Designing a nanobody against a Lactobacillus iners dehydratase

A phenylalanine sat on a helical face of the target, a 3-dehydroquinate dehydratase family protein from Lactobacillus iners, amid a mixture of aliphatic, polar and charged side chains. A nanobody directed at this face was edited, with each variant built from the current lead and compared with it. All complexes were modeled, so both the structures and the binding outcomes were predictions rather than measurements.

Target: MQNYEEIIFNNLEKRKVIINQKTTEPEIIAQALKCNNLSQMMEWRIDYYEHATEIDRLLALNQQIHQQAPQLQILTTFRSQKLGGKTELCSEDAYLNLVELLINFNFGTAIDIELDHTPDRVNDLIKKAKNKHLLIREYHN

Starting nanobody: QVQLQESGGGLVQAGGSLRLSCAASGSLPPGFVMGWYRQAPGKQREFVAISSSTFIDYAGSVKGRFTISRDNAKNTVYLQMNSLEPEDTAVYYCNVLDLDGQYWGQGTQVTVSA

This is the structural model for those sequences.
Amino acid sequence: MQNYEEIIFNNLEKRKVIINQKTTEPEIIAQALKCNNLSQMMEWRIDYYEHATEIDRLLALNQQIHQQAPQLQILTTFRSQKLGGKTELCSEDAYLNLVELLINFNFGTAIDIELDHTPDRVNDLIKKAKNKHLLIREYHN
Amino acid sequence: QVQLQESGGGLVQAGGSLRLSCAASGSLPPGFVMGWYRQAPGKQREFVAISSSTFIDYAGSVKGRFTISRDNAKNTVYLQMNSLEPEDTAVYYCNVLDLDGQYWGQGTQVTVSA
């Protein structure tokens, strides 16, 4: 049974997503393949990935997902620990740097951005995402 | 803290080759990625290539012509640039990507003449 969520992108567009909260690379890939077979958008909760802070493994896993599920639309989400996420980062800058990495390396077609961070940095990330034509979920507590 | 030192830039004729090197020193955290970016006059810095122990990727414009490689014992990354074109002219920057930020070298000039 898949966990569906309705998400509002760009403050306008409603989409249903299947939530991927798996922890290991094989489980994450298996869920991505299921979403791809269902032609459903997936939210990838990267904060559940056991190696989320190992940049080389994160980039490699993203490449594997796109190779095996090339048509899958992905909302990439790293939920910070202060907002209930499952991976502790060493700083607010680490969160912002990780989101920038997700945008720069085309992890998905949509990006989650938490608004409760340094406003100038959040605005820069939103502009970067818009320049890449990503759907944006703005998240706040 | 990480320090980066690039070398190997220069002037080369179109169709020629160059090899860039970048040595990293300091405290290198696990899972870091090294790579190359470039910036032509009046343009934004753009991605060229990245490498780790398990992952390699290239910008589409250089795929098949450039090869990144890494000597983990020396914490050194190399960029072999073949079939160079005038549009490859830029300052090439070495980069270490880490969760706490990015570290950049000083850059090395590559100039490709017709």
């Amino acid at each position: 049974m898949q966990n569906y969520e309705e998400i509002i992108f760009n403050n306008l567009e409603k989409r249903k997503v299947i939530i991927n909260q798996k922890t290991t690379e094989p489980e994450i890939i298996a869920q991505a393949l299921k979403c791809n077979n269902l032609s459903q958008m997936m939210e990838w909760r990267i904060d559940y990935y056991e190696h989320a802070t190992e940049i080389d493994r994160l980039l490699a896993l993203n490449q594997q997902i796109h190779q095996q599920a090339p048509q899958l639309q992905i909302l990439t989400t790293f939920r910070s620990q202060k907002l209930g996420g499952k991976t502790e980062l060493c700083s607010e800058d680490a969160y912002l740097n990780l989101v920038e990495l997700l945008i720069n390396f085309n992890f998905g077609t949509a990006i989650d951005i938490e608004l409760d961070h340094t406003p100038d940095r959040v605005n820069d990330l939103i502009k970067k995402a818009k320049n890449k034509h990503l759907l944006i979920r703005e998240y706040h507590n | 803290q990480v320090q980066l030192q690039e070398s190997g830039g220069g002037l080369v004729q179109a169709g020629g080759s160059l090899r860039l090197s970048c040595a990293a020193s300091g405290s290198l955290p696990p899972g870091f990625v090294m790579g190359w970016y470039r910036q032509a006059p009046g343009k934004q810095r753009e991605f060229v290539a990245i490498s780790s122990s398990t992952f390699i990727d290239y910008a589409g414009s250089v795929k098949g012509r450039f090869t990144i490689s890494r000597d983990n014992a020396k914490n050194t990354v190399y960029l072999q640039m073949n079939s160079l074109e005038p549009e490859d002219t830029a300052v090439y920057y070495c980069n270490v990507l880490d969760l706490d930020g990015q570290y950049w070298g000083q850059g090395t000039q590559v100039t490709v003449s017709a």

Numbering ran sequentially along each chain, without an antibody scheme. At the start, the binder's framework Phe47 and CDR2 Ile50 lay against that phenylalanine, target Phe105, while residues from all three CDR loops touched the surrounding surface.

The first variant put valine in place of Ile56 in CDR2, and what it produced was essentially unaltered predicted binding. Isoleucine had only grazed target Gln63, whereas valine reached it through a backbone hydrogen bond. That bond brought no evident benefit, and the starting design remained the current lead.

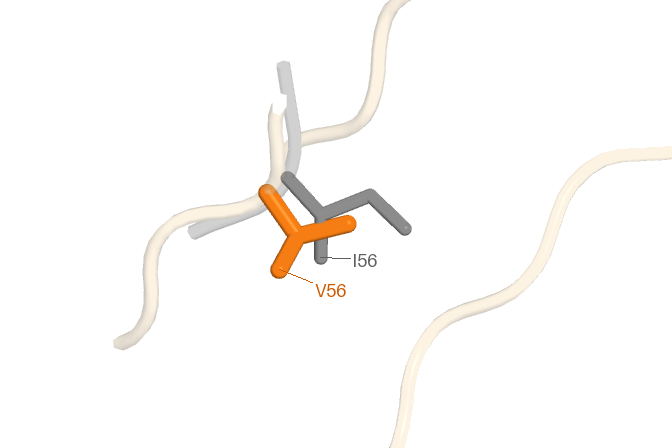
Valine (orange) in place of binder Ile56 (gray), with no target residue (blue in other close-ups) near enough to be drawn. Here and below, any dashes link polar atoms that lie close in one sampled model; a bond that most other predictions lack is treated as absent in the text.

With alanine in place of Val33 in CDR1 and glutamine in place of Phe55 in CDR2, the complex was predicted to be more stable. The nanobody shifted on the target, and position 33 left target Ile55 and Asp56 for Phe105. Binder Phe55 had rested on target Leu59, Ala60 and Gln63. The glutamine lay against Leu59 and Phe105 and hydrogen-bonded to Gln63 and the Leu59 backbone, as an amide can and a phenyl ring cannot.

Elsewhere, binder Tyr37 gained hydrogen bonds to target Glu100 and Lys128, binder Ile50 reached target Asn104, and binder Leu97 lost target Ile55. The gain may have come from this whole rearrangement, and neither edit could be credited alone. Both were carried forward.

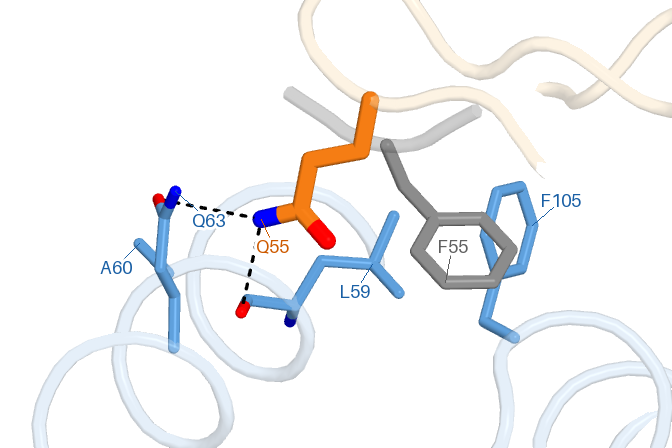
Glutamine in place of binder Phe55, with the old binder laid onto the new pose, near target Leu59, Ala60, Gln63 and Phe105.

The model suggested that lysine in place of Gly31 in CDR1, with leucine in place of Ile50 in CDR2, left affinity far lower. Gly31 had skimmed target Ile55 and Asp56, and Ile50 had sat against target Asn104 and Phe105. The variant could not be placed reliably, so its contacts offered no explanation. Both edits were dropped.

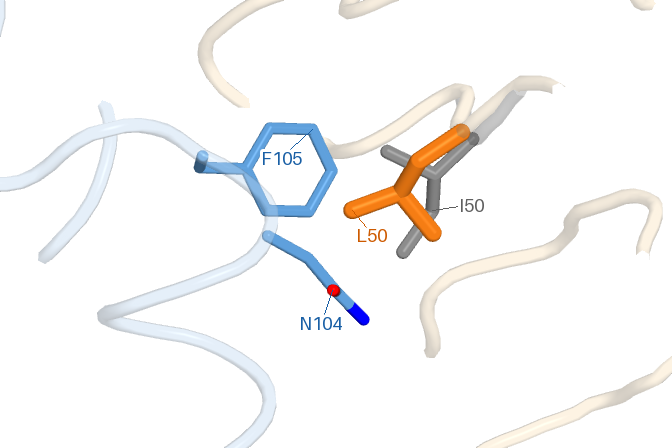
Leucine in place of binder Ile50, with the variant laid onto the earlier pose, beside target Asn104 and Phe105.

For serine in place of Leu97 in CDR3, the computed effect on binding was unfavorable. Leucine had covered target Asn97, Glu100 and Leu101, but serine scarcely reached Leu101. Hydrogen bonds from binder Tyr37 to target Lys128 and from the binder's Asp98 backbone to target Asn97 also disappeared. A small polar side chain probably left this stretch of helix poorly covered, and leucine stayed.

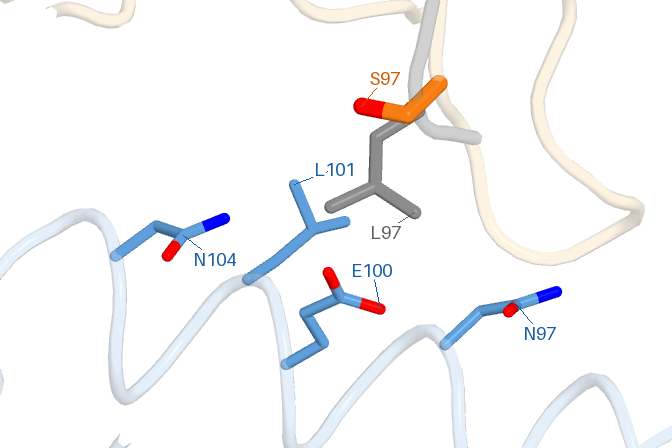
Serine in place of binder Leu97, near target Asn97, Glu100, Leu101 and Asn104.

Given arginine in place of Ile50 and tyrosine in place of Ser52, both in CDR2, the model expected greatly diminished binding. Both original residues had touched target Phe105, and the variant found no dependable orientation. Larger side chains may have crowded the ring, though the blame could not be divided between them. Neither was kept.

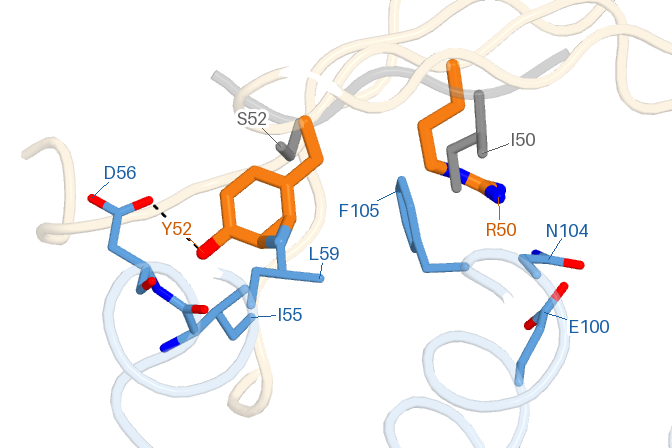
Arginine and tyrosine in place of binder Ile50 and Ser52, among target Ile55, Asp56, Leu59, Glu100, Asn104 and Phe105.

What asparagine in place of Asp57 in CDR2 produced was tighter predicted binding. Aspartate had formed a hydrogen bond to target Asn106 and a salt bridge with target Lys132. Asparagine kept the former, gave up the latter and bonded to the backbone of target Asn104. Its amide can donate a hydrogen bond, unlike a carboxylate, and this apparently outweighed the charge pair. The variant became the current lead.

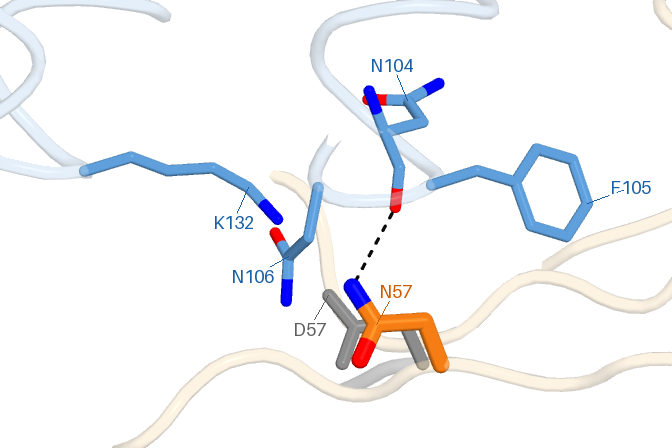
Asparagine in place of binder Asp57, near target Asn104, Phe105, Asn106 and Lys132.

Once the binder acquired arginine in place of Leu99 in CDR3, the modeled complex was far less stable. Leucine had nestled among target Thr53, Ile55 and Leu98, with a backbone hydrogen bond to target Asn97. Arginine retained only Thr53. Binder Ala33 also lost target Phe105, although binder Gln55 recovered a hydrogen bond to target Gln63 that the current lead lacked. The largely nonpolar patch seemed ill suited to a charge, and the edit was discarded.

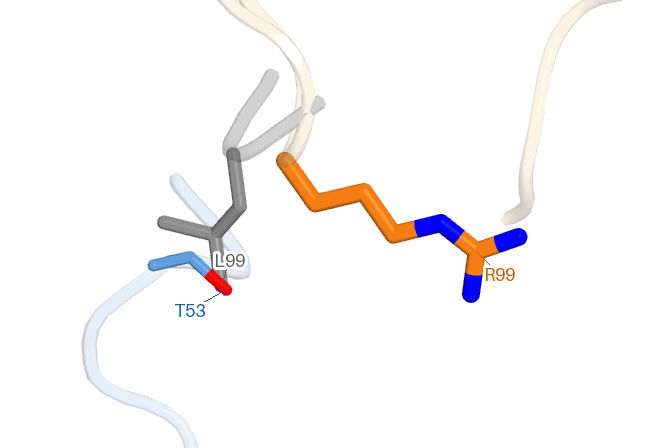
Arginine in place of binder Leu99, with the old binder laid onto the new pose, beside target Thr53.

The model suggested that serine in place of Asp98 in CDR3 left affinity higher than before. Both residues made the same backbone hydrogen bond to target Asn97, so the contacts did not explain the gain. Serine was carried into the current lead.

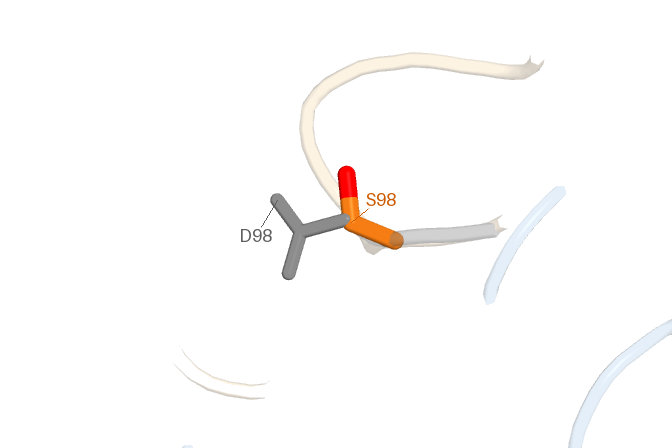
Serine in place of binder Asp98, with no target residue near enough to be drawn.

The predicted effect of aspartate in place of Ser52 in CDR2 was strongly unfavorable. Serine had lain against target Phe105, whereas aspartate touched target Leu59 and came close to target Asp56. Repulsion between the carboxylates, together with the lost ring contact, was the likely cause. Serine was retained.

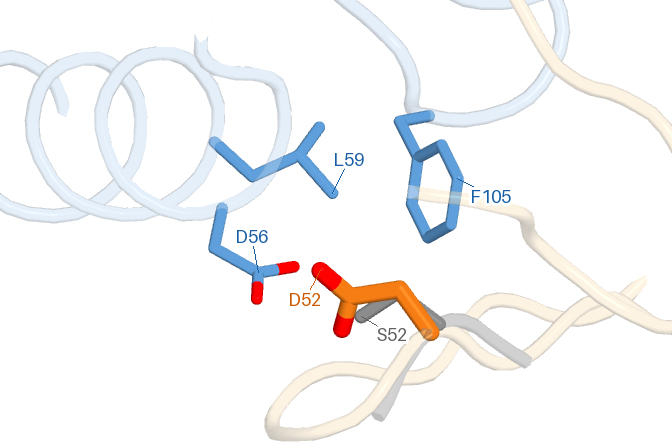
Aspartate in place of binder Ser52, near target Asp56, Leu59 and Phe105.

Given threonine in place of Gly31 in CDR1 and isoleucine in place of Leu97 in CDR3, the model expected roughly unaltered binding. Position 31 stayed peripheral, brushing target Asp56 as well as Ile55. Isoleucine covered target Asn97, Glu100 and Leu101 just as leucine had, suggesting that a similar aliphatic side chain could serve there. Neither edit was adopted.

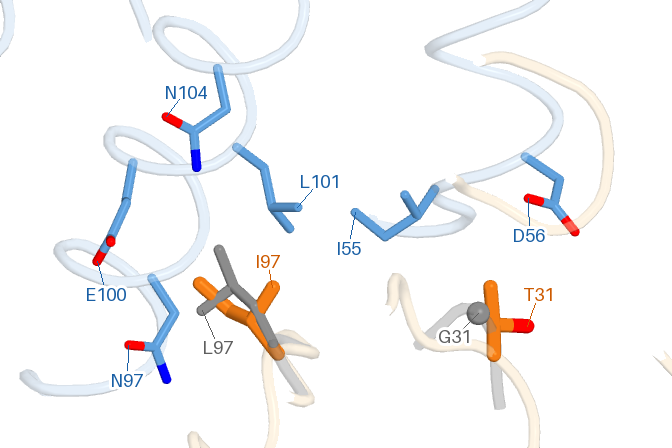
Threonine and isoleucine in place of binder Gly31 and Leu97, with target Ile55, Asp56, Asn97, Glu100, Leu101 and Asn104.

Isoleucine in place of Leu99 in CDR3 produced about the same predicted binding. It preserved leucine's contacts and added target Ala94, while binder Ser98 lost its backbone hydrogen bond to target Asn97. Gain and loss may have balanced, and the current lead stood.

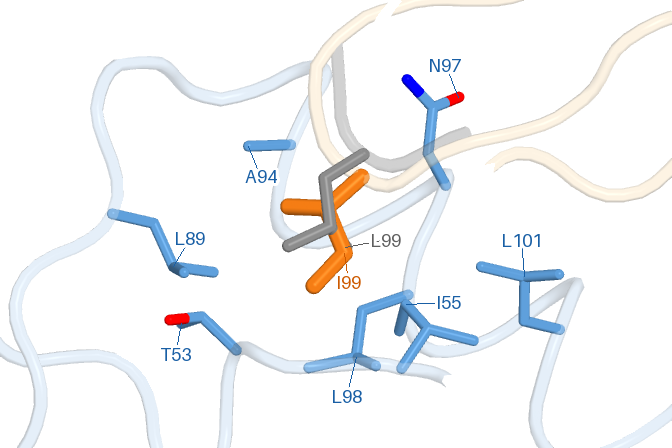
Isoleucine in place of binder Leu99, among target residues including Thr53, Ile55, Ala94, Asn97 and Leu98.

With leucine in place of Asn57 in CDR2, the complex was expected to be much less stable. Leucine leaned on target Phe105 but could not make the amide's hydrogen bonds to Asn104 and Asn106. Binder Tyr37 lost its bond to target Glu100, binder Phe47 left target Asn104, and binder Gln55 traded packing against target Leu59 for Phe105. The polar links at position 57 apparently helped hold the wider interface in register, and asparagine stayed.

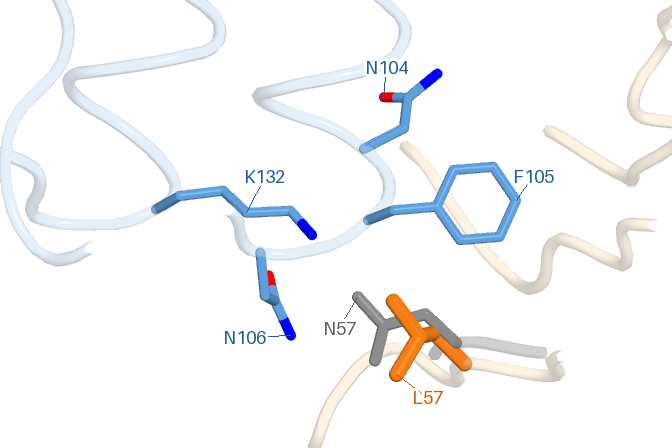
Leucine in place of binder Asn57, near target Asn104, Phe105, Asn106 and Lys132.

The model suggested that isoleucine in place of Ser51 in CDR2, with phenylalanine in place of Leu99 in CDR3, left affinity lower. Position 51 hardly met target Phe105 before or after. The new phenylalanine kept leucine's contacts and added target Leu101, so the contacts did not account for the decline. Neither edit was tested alone, and both were set aside.

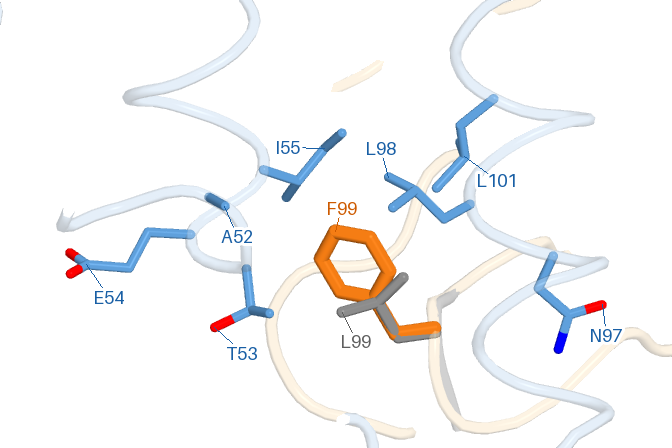
Phenylalanine in place of binder Leu99, among target residues including Thr53, Ile55, Asn97, Leu98 and Leu101.

For lysine in place of Leu97 in CDR3, the computed effect on binding was severely unfavorable. Lysine still lay along target Glu100 and Leu101 and even formed a salt bridge with Glu100, but it no longer covered Asn97. Hydrogen bonds from binder Ser98 to target Asn97 and from binder Gln102 to target Glu100 were lost too. The charge pair probably could not repay those losses and the cost of partly removing lysine from water. Leucine was kept.

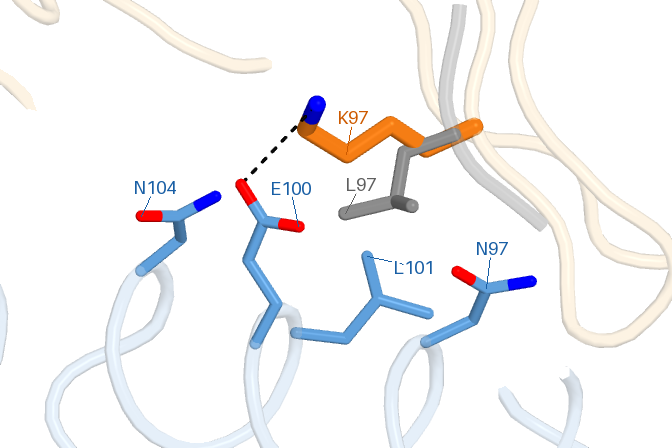
Lysine in place of binder Leu97, near target Asn97, Glu100, Leu101 and Asn104.

Given glutamine in place of Asp100 in CDR3, the model expected practically unaltered binding. Either residue made only glancing contact with target Cys90 and Asn97, so the charge at this edge seemed to matter little. The edit was not carried forward.

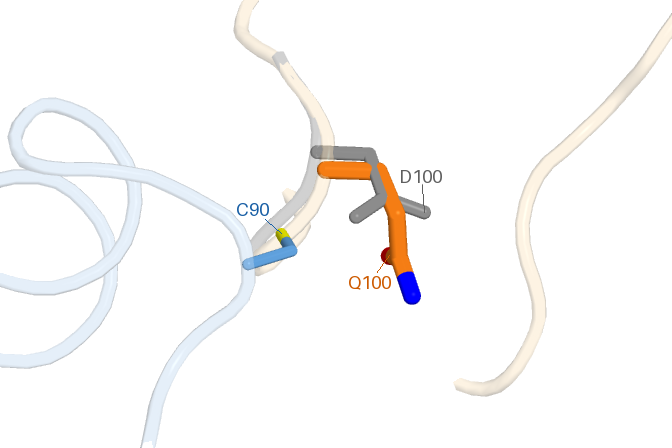
Glutamine in place of binder Asp100, beside target Cys90.

The best design overall carried Ala33, Gln55, Asn57 and Ser98. It was predicted to bind far better than the starting nanobody, and its interface was modeled with confidence.

Final nanobody: QVQLQESGGGLVQAGGSLRLSCAASGSLPPGFAMGWYRQAPGKQREFVAISSSTQINYAGSVKGRFTISRDNAKNTVYLQMNSLEPEDTAVYYCNVLSLDGQYWGQGTQVTVSA

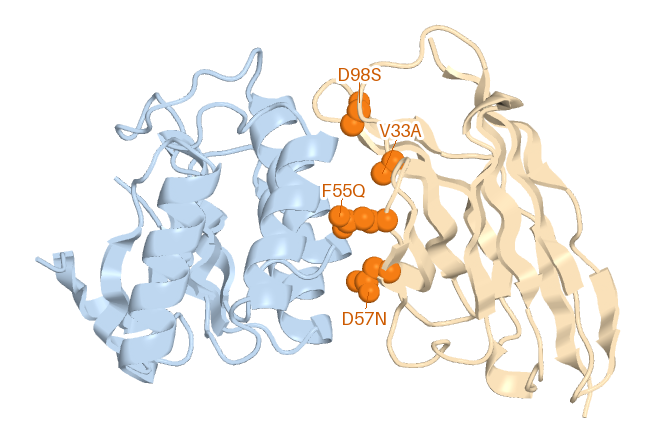
The whole final complex, with the target pale blue, the binder pale orange and the side chains that differ from the start as orange spheres.

The predictions favored a binder that surrounded target Phe105 with small or aliphatic side chains, namely Ala33, Ile50 and Ser52. In CDR3 they favored leucine, and tolerated isoleucine, at position 97 against target Asn97, Glu100 and Leu101, and at position 99 against target Thr53, Ile55 and Leu98. Around this core they favored neutral hydrogen-bonding groups, most clearly binder Asn57 at target Asn104 and Asn106. Binder Gln55, introduced only together with Ala33, bonded to the target's Leu59 backbone, while binder Tyr37 and Gln102 engaged target Glu100 and binder Ser53 engaged target Asp56. Serine was preferred to aspartate at binder position 98.

The choices to avoid in the binder, according to the predictions, were a positive charge at 97 or 99, a small polar residue at 97, an acid at 52 and a nonpolar side chain at 57. Lys31 with Leu50, Arg50 with Tyr52, and Ile51 with Phe99 were also disfavored, though each was judged only as a pair.